Target, a DUF3793 domain-containing protein from Lachnoclostridium: MKVLARYGSSKLKKLNQMFLGLLLPCAPVIMHCRAACSLSVMHKTQEQIEVFGCFLHLILCNQLLIQPVVLTEDFTVYLIYREDMLLEKVNDARARLLLDKFNYPHGSLSNIVSRLSIRLEEYFFEEEPFPHEIGVFLGYPIEDILEFIKEDGKNSLITGYWKVYYNAQNAIKIFSSFDLAKEEIYQWYLKNQRLRF

Starting design, a minibinder of 80 residues: SNNYTYVQKAALALVDYAFKMSDFELEKYPDDPAKQKKTKELRAEAADLQKRVKEGKDSEQDAFRKEITANLKELFGILD

Predicted starting complex, target first:
């Protein structure tokens, strides 16, 4: 991925650090290890706009989808996801029962994600409780989501990408796959550094 | 403060980003007529999409969002 503007070498290093800050959290999604991730993005300054543009190009060229889910003056939260994988997560029978409780629609994934955004807006702007069902989108096992709600986030067995209450060995395996995906994307980034400008 | 559904707001946010990027490209390539022409065409498409998003039914918004993401992909392709 090439940065659009030619910059001096120290400025280019800063832009690459900003780019990595967007890229690495999404590595599990890019590597097909995870259905979705969320990412908070500032795109107000020229540099932020350019870096996000390079990132967005990469995301769209890799058949990933992106949808804003929280809109504020200072930042936007995006959900970045693989359509087929996220559909499997939101259509899981037990997950669907939880989503139905909070009036998530059936049908297009875009509308399902938009309902999540309404729930997030209610949390951020209307003092409503946090929508813990976001864990379904982020790939948390339904048992862990339900127990997190029941225990008010206390008494987990381990904490990694989520708080684990059940099947800790399976969770550790998943956490390792996400870490490996980040390492693979980082190595890809280093290899492609000659191609950026 | 606005009357748009969230599906419309999400599409409009992407359109707003397309406007920002097209403005940047027009300023970056002042002496490249081919890039100027293509950027202006893509900006006009984004403006048309903005209107369709604002006026469209919720059932149409998924298609509009896909169109604006395709527009963004083309905009970023100019930057090479």
């Amino acid at each position: 991925m090439k940065v659009l503007a030619r910059y001096g070498s120290s400025k280019l290093k800063k832009l690459n650090q900003m780019f990595l800050g967007l890229l690495l959290p999404c590595a599990p999604v890019i590597m097909h290890c995870r259905a979705a991730c969320s990412l908070s993005v500032m795109h107000k300054t020229q540099e932020q706009i350019e870096v996000f543009g390079c990132f967005l190009h990469l995301i769209l060229c890799n058949q990933l989808l992106i949808q804003p889910v929280v809109l504020t003056e200072d930042f936007t939260v995006y959900l970045i996801y693989r359509e087929d994988m996220l559909l499997e997560k939101v259509n899981d029978a037990r997950a669907r029962l939880l989503l139905d409780k909070f009036n998530y629609p059936h049908g297009s994934l875009s509308n399902i994600v938009s309902r999540l955004s309404i729930r997030l807006e209610e949390y951020f702007f209307e003092e409503e409780p946090f929508p813990h069902e976001i864990g379904v989108f982020l790939g948390y096992p339904i048992e862990d989501i339900l127990e997190f709600i029941k225990e008010d986030g206390k008494n987990s067995l381990i904490t990694g990408y989520w708080k684990v209450y059940y099947n800790a060995q399976n969770a550790i395996k998943i956490f390792s796959s996400f870490d490996l995906a980040k390492e693979e994307i980082y190595q890809w980034y280093l290899k492609n550094q000659r191609l950026r400008f | 403060s606005n009357n748009y559904t969230y599906v419309q707001k999400a599409a409009l946010a992407l359109v707003d980003y397309a406007f920002k990027m097209s403005d940047f490209e027009l300023e970056k390539y002042p002496d490249d007529p081919a890039k100027q022409k293509k950027t202006k065409e893509l900006r006009a498409e984004a403006a048309d999409l903005q209107k369709r998003v604002k006026e469209g039914k919720d059932s149409e918004q998924d298609a509009f969002r896909k169109e604006i993401t395709a527009n963004l992909k083309e905009l970023f392709g100019i930057l090479d």

The target site centred on a helical stretch bearing I49, E50, F52, G53, L56, H57 and L60, together with loop residue H43 and strand residues P68 and L71. It also took in V3, R6 and Y7 near the target's N-terminus, and a largely polar helical patch of S110, N111, S114, S117, I118 and E121. Every structure and binding outcome here came from computation, not experiment.

Each step mutated the incumbent, the best design so far. The first incumbent was the starting design, which the model could not place reliably on the target.

## Step 1: Y17S

Y17S exchanged a large aromatic side chain in binder helix 1, with no assignable contacts, for a small polar one. Given this mutation, the model expected diminished binding. The variant had no dependable pose either, so contacts could not explain the loss, though the missing ring surface may have mattered.

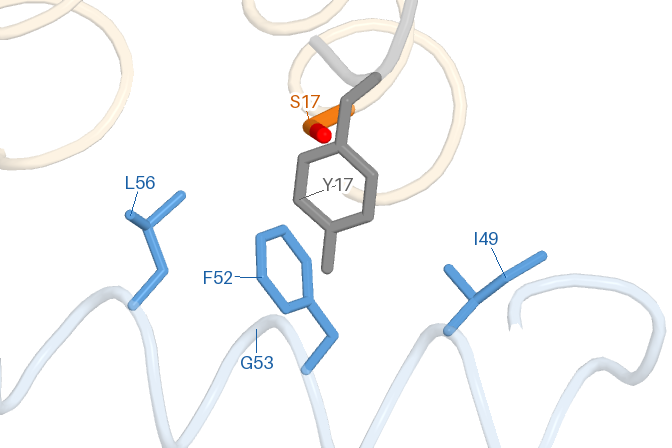
Y17S beside target I49, F52, G53 and L56, with the old side chain gray, the new one orange and target residues blue. Here and below, any dashes link polar atoms that lie close in one sampled model; only those that persist from model to model count as bonds in the text.

## Step 2: K73V

In binder helix 3, K73, whose partners were unknown, became a short, branched valine. The prediction for K73V: no real change in binding. Placement remained uncertain, and removing this charge seemed neither to help nor to harm. The starting design was retained.

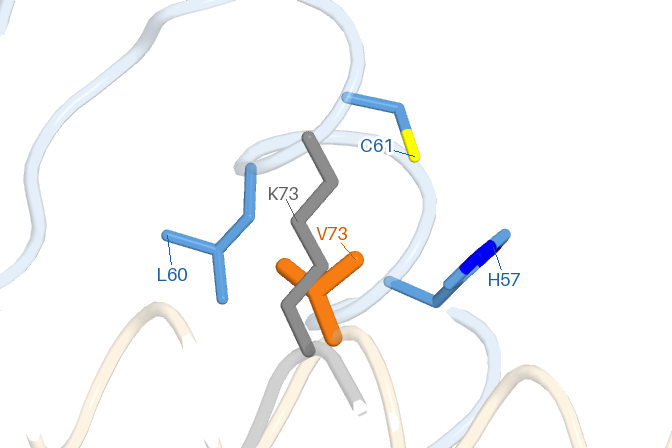
K73V with target H57, L60 and C61.

## Step 3: K9R and R65G

K9R kept a positive charge in binder helix 1, while R65G removed a side chain from helix 3; neither original residue had established contacts. This form of the binder was predicted to grip the target less tightly. No trustworthy pose emerged. Glycine may have destabilized its helix, but the two mutations were not tested apart.

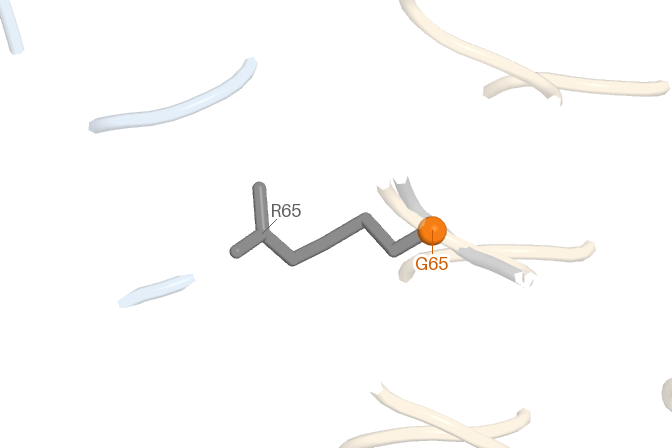
R65G, with the old binder laid onto the new pose and no target residue near enough to draw.

## Step 4: Y17T and L79I

Y17T and L79I put beta-branched residues into binder helices 1 and 3, at positions whose contacts were still undefined. Carrying both, the modelled complex appeared less stable than the incumbent. Its geometry was unresolved. The result echoed Y17S and suggested a need for bulk at position 17, although L79I could have contributed.

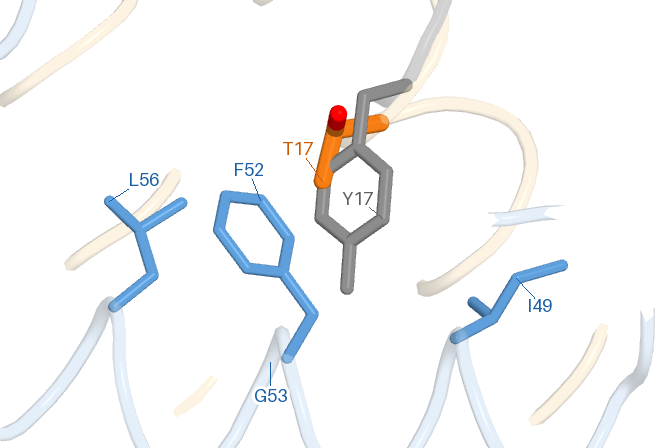
Y17T with target I49, F52, G53 and L56.

## Step 5: K73P

K73P placed proline in binder helix 3, where the lysine had no known partner. With this mutation, the model expected weaker binding, and again could not settle on a pose. Since valine had been tolerated, the likely cause was proline's backbone, which lacks the amide hydrogen needed for regular helical bonding.

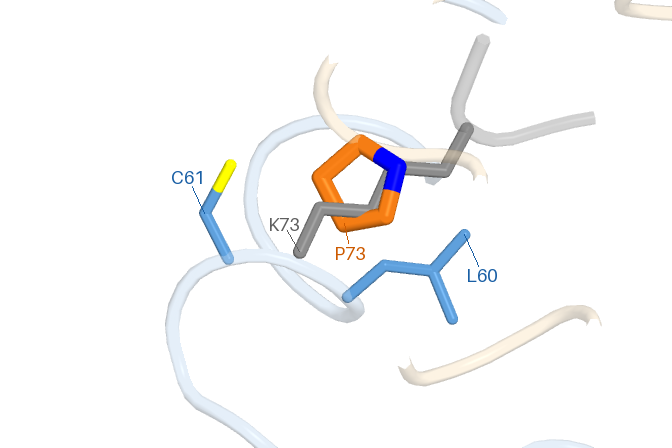
K73P with target L60 and C61.

## Step 6: V7I

Binder V7, early in helix 1 and without defined contacts, was lengthened to isoleucine. The forecast for V7I: essentially unchanged binding. A little more hydrocarbon left the binder's position on the target unclear, and the starting design remained the incumbent.

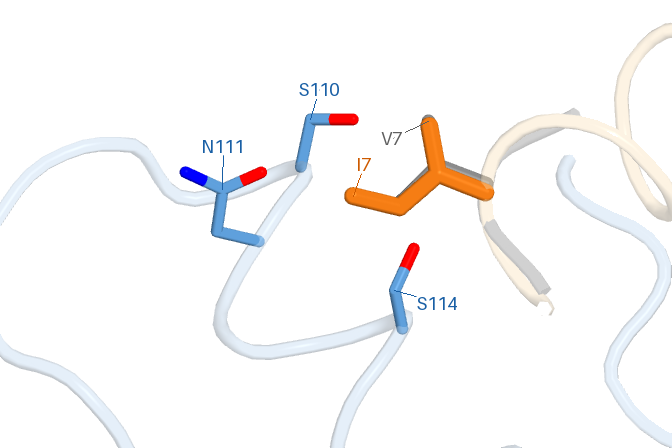
V7I with target S110, N111 and S114.

## Step 7: V7K

The same unplaced valine became a long, positively charged lysine. The V7K form was predicted to grip the target far more tightly, and it became the incumbent.

The binder now had a credible pose, in which K7 lay against target S110 and N111 and hydrogen-bonded to N111. Lysine probably suited this polar patch because it combined a flexible stem for packing with a hydrogen-bond donor, which valine and isoleucine side chains lack.

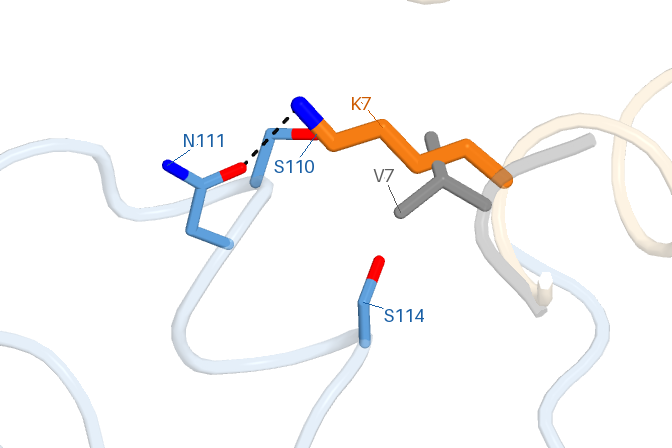
V7K with target S110, N111 and S114.

## Step 8: M21F

Binder M21, in helix 1, only grazed target I49 and was changed to phenylalanine. Carrying M21F, the computed complex appeared more stable than the incumbent, so the mutation was kept alongside V7K.

F21 rested against target I49, and binder F24 shifted from target E50 to I49. Binder K20 gained a hydrogen bond to the backbone of target H43, while binder Y17 lost its packing against target G53. The broad, rigid ring plausibly covered the hydrophobic I49 better than flexible methionine had.

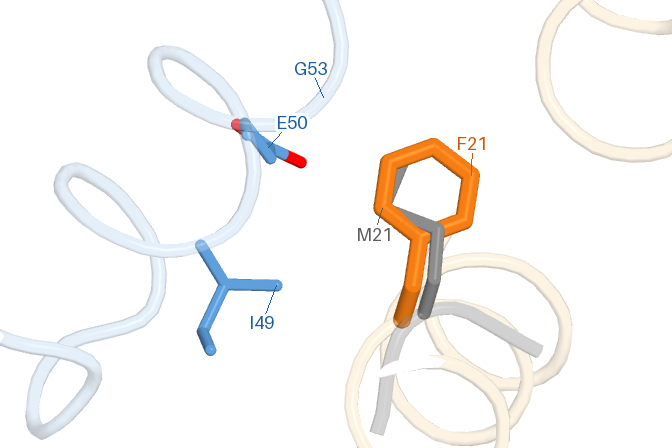
M21F with target I49, E50 and G53.

## Step 9: K7S

K7S shortened the binder lysine that lay along target S110 and N111 and bonded to N111. Given serine here, the model expected reduced binding, and lysine stayed.

S7 hydrogen-bonded to target S114 instead, and binder D62 gained packing against target S110. However, binder Y6 lost its packing with target S117 and its bond to E121, and binder K20 lost its bond to the target H43 backbone. Polarity without reach was apparently insufficient.

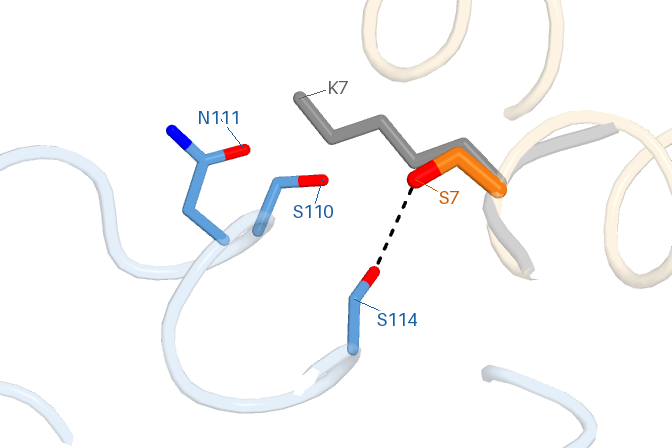
K7S with target S110, N111 and S114.

## Step 10: F21V

Binder F21, which sat against target I49, was reduced to valine. The prediction for F21V: a worse binder, leaving the incumbent in place.

V21 scarcely reached target I49, binder F24 slipped back from I49 to target E50, and binder K28 came close to the like charge of target R6. As with methionine, hydrophobic character alone seemed inadequate without the ring's shape.

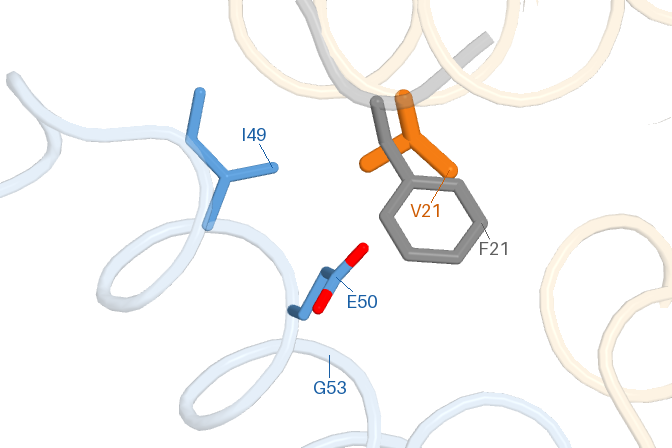
F21V with target I49, E50 and G53.

## Step 11: D80A

D80A removed the acidic side chain at the binder's C-terminus, which had only brushed target M1, K2 and H57. This form was predicted to hold the target about as tightly as the incumbent and was not adopted. A80 made no persistent contact, suggesting that those glancing interactions had contributed little.

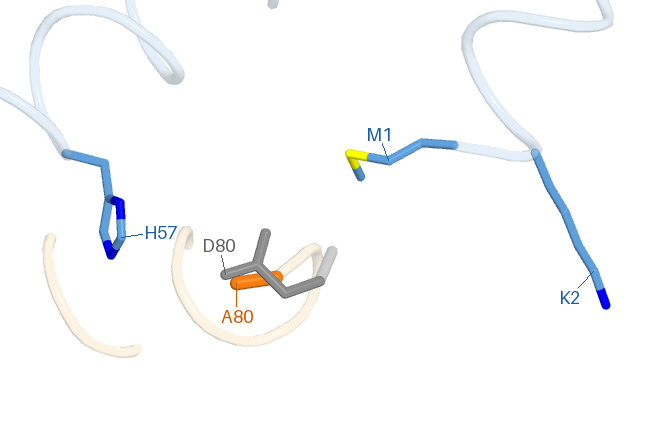
D80A with target M1, K2 and H57.

## Step 12: Y17L and D62T

Y17L was paired with D62T in helix 3. Binder Y17 had packed against target H43, I49 and F52 and hydrogen-bonded to the backbone of I49 and G53; binder D62 had bonded to target S110. With both mutations, the modelled complex looked less stable than the incumbent, and neither was kept.

T62 preserved the S110 bond, whereas L17 retained H43 and F52 but lost the I49 packing and the backbone bonds. Binder Y6 and K7 lost packing against target S117 and S110, respectively, and binder K20 lost its bond to the target H43 backbone. The smaller leucine was the likelier cause, though it was not isolated.

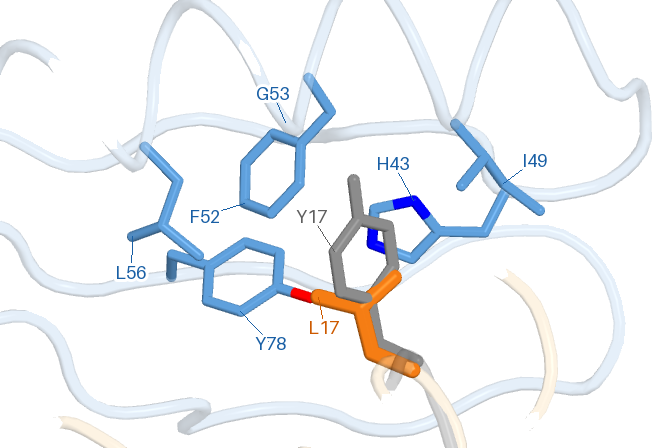
Y17L with target H43, I49, F52, G53, L56 and Y78.

## Step 13: L79M

L79M altered the end of binder helix 3, where leucine leaned on target V3. Given this mutation, the model expected roughly unaltered binding, so leucine stayed. M79 only skimmed V3, which implied that this peripheral hydrophobic contact bore little of the load.

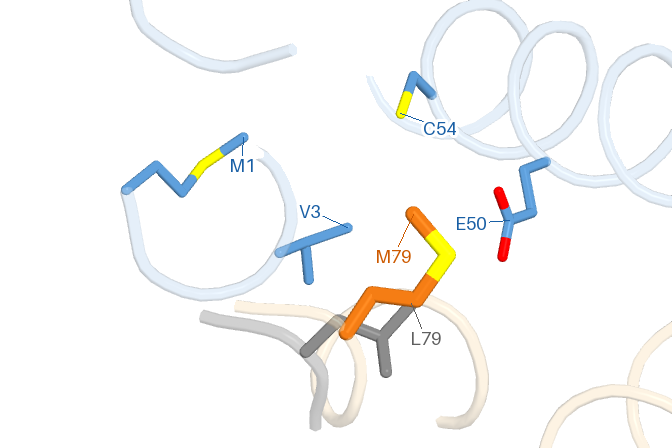
L79M with target M1, V3, E50 and C54.

## Step 14: K7R

Binder K7, packed against target S110 and N111 and bonded to the latter, became arginine. The computed verdict on K7R: a poorer binder, which was set aside.

R7 hydrogen-bonded to both target residues but packed only against S110. Positive charge and added hydrogen bonding thus seemed less important than fit, with lysine's slimmer tip perhaps sitting better beside N111.

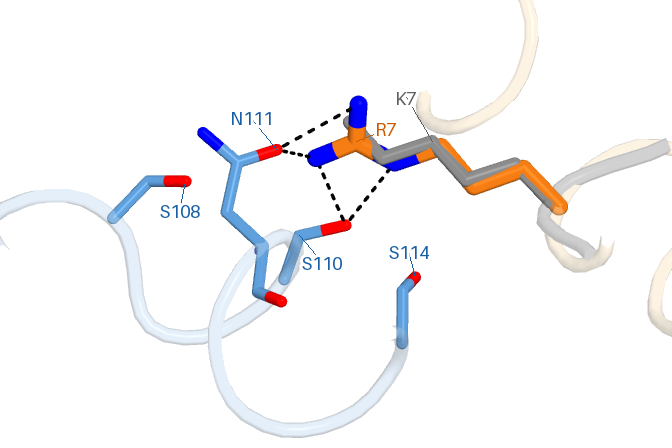
K7R with target S108, S110, N111 and S114.

## Step 15: Y17F and F76T

Y17F removed a hydroxyl in binder helix 1, and F76T replaced a ring in helix 3 with a small polar group. Y17 had contacted target H43, I49 and F52 and bonded to the backbone of I49 and G53; F76 had covered target G53, L56 and H57. The doubly mutated form was predicted to grip far more tightly and became the incumbent.

F17 gave up the backbone bonds but extended its packing to target G53 and L56. T76 left L56, stayed against G53 and H57, and hydrogen-bonded to H57. Binder K20 added a bond to target H43, binder F21 reached target G53, and binder F24 traded target Q46 for E50. A smaller residue at 76 may have let F17 settle against the target helix, where glycine leaves room for a ring, but neither mutation could be credited alone.

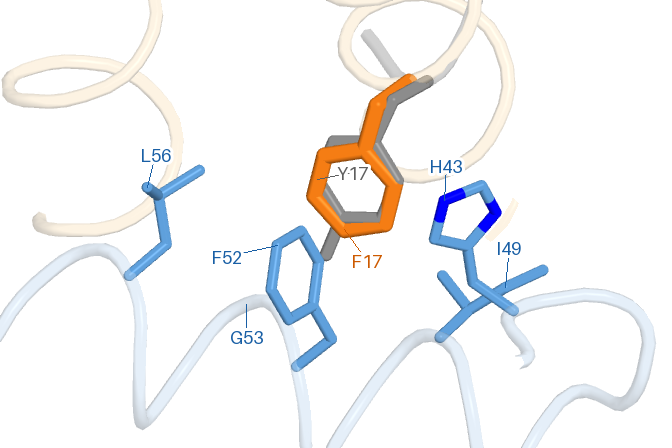
Y17F with target H43, I49, F52, G53 and L56.

## Step 16: Y6P and T76V

Y6P and T76V were made together. Binder Y6 had lain against target S117, I118 and E121, while T76 had touched target G53 and H57 and bonded to H57. Carrying both, the predicted complex appeared about as stable as the incumbent, which was retained.

P6 packed against target S114 and I118, and V76 exchanged the H57 bond for contact with target L56. Also lost were binder A10's packing against target P68, a bond from binder K20 to target H43, and the bond from binder K73's backbone to target H57. New packing may have offset these losses, and proline is generally easier to accommodate near a helix's start. Opposing effects of the two mutations could not be excluded.

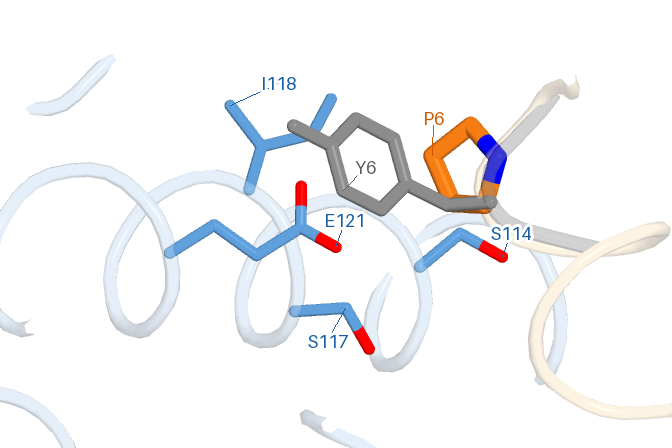
Y6P with target S114, S117, I118 and E121.

## The resulting design and the target's preferences

The best design carried V7K, Y17F, M21F and F76T. It had a confidently modelled interface and was predicted to bind far better than the start.

Its sequence: SNNYTYKQKAALALVDFAFKFSDFELEKYPDDPAKQKKTKELRAEAADLQKRVKEGKDSEQDAFRKEITANLKELTGILD

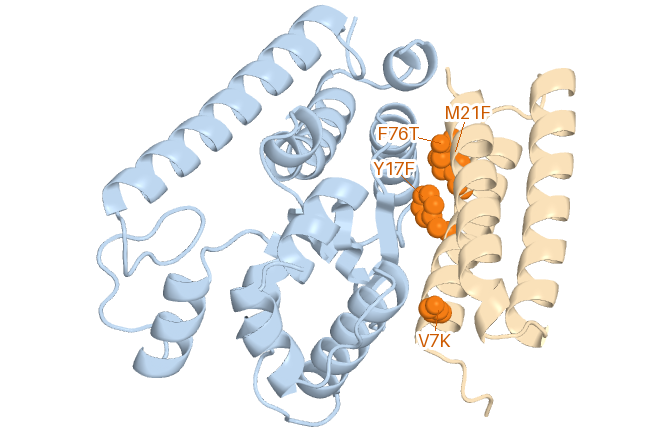
The whole final complex, with the target pale blue, the binder pale orange and side chains differing from the start as orange spheres.

The predictions favored a binder whose helix 1 met both a polar patch and a hydrophobic one. Against target S110 and N111, lysine at binder position 7 outperformed valine, isoleucine, serine and arginine. Around target I49, F52, G53 and L56, the preference was for aromatic rings at binder positions 17 and 21. The best combination had phenylalanine at both, with threonine at 76 in helix 3 beside target H57; valine there was comparable when paired with Y6P.

The final model also showed salt bridges from binder K9 to target E121 and binder K28 to target E50, and close packing of binder A10, A13 and L14 against target P68, though none was tested in isolation. Binder positions 79 and 80 looked tolerant of L79M and D80A in an earlier incumbent. The predictions argued against smaller, nonaromatic residues at 17 or 21, against proline at 73 and, less certainly, against glycine at 65.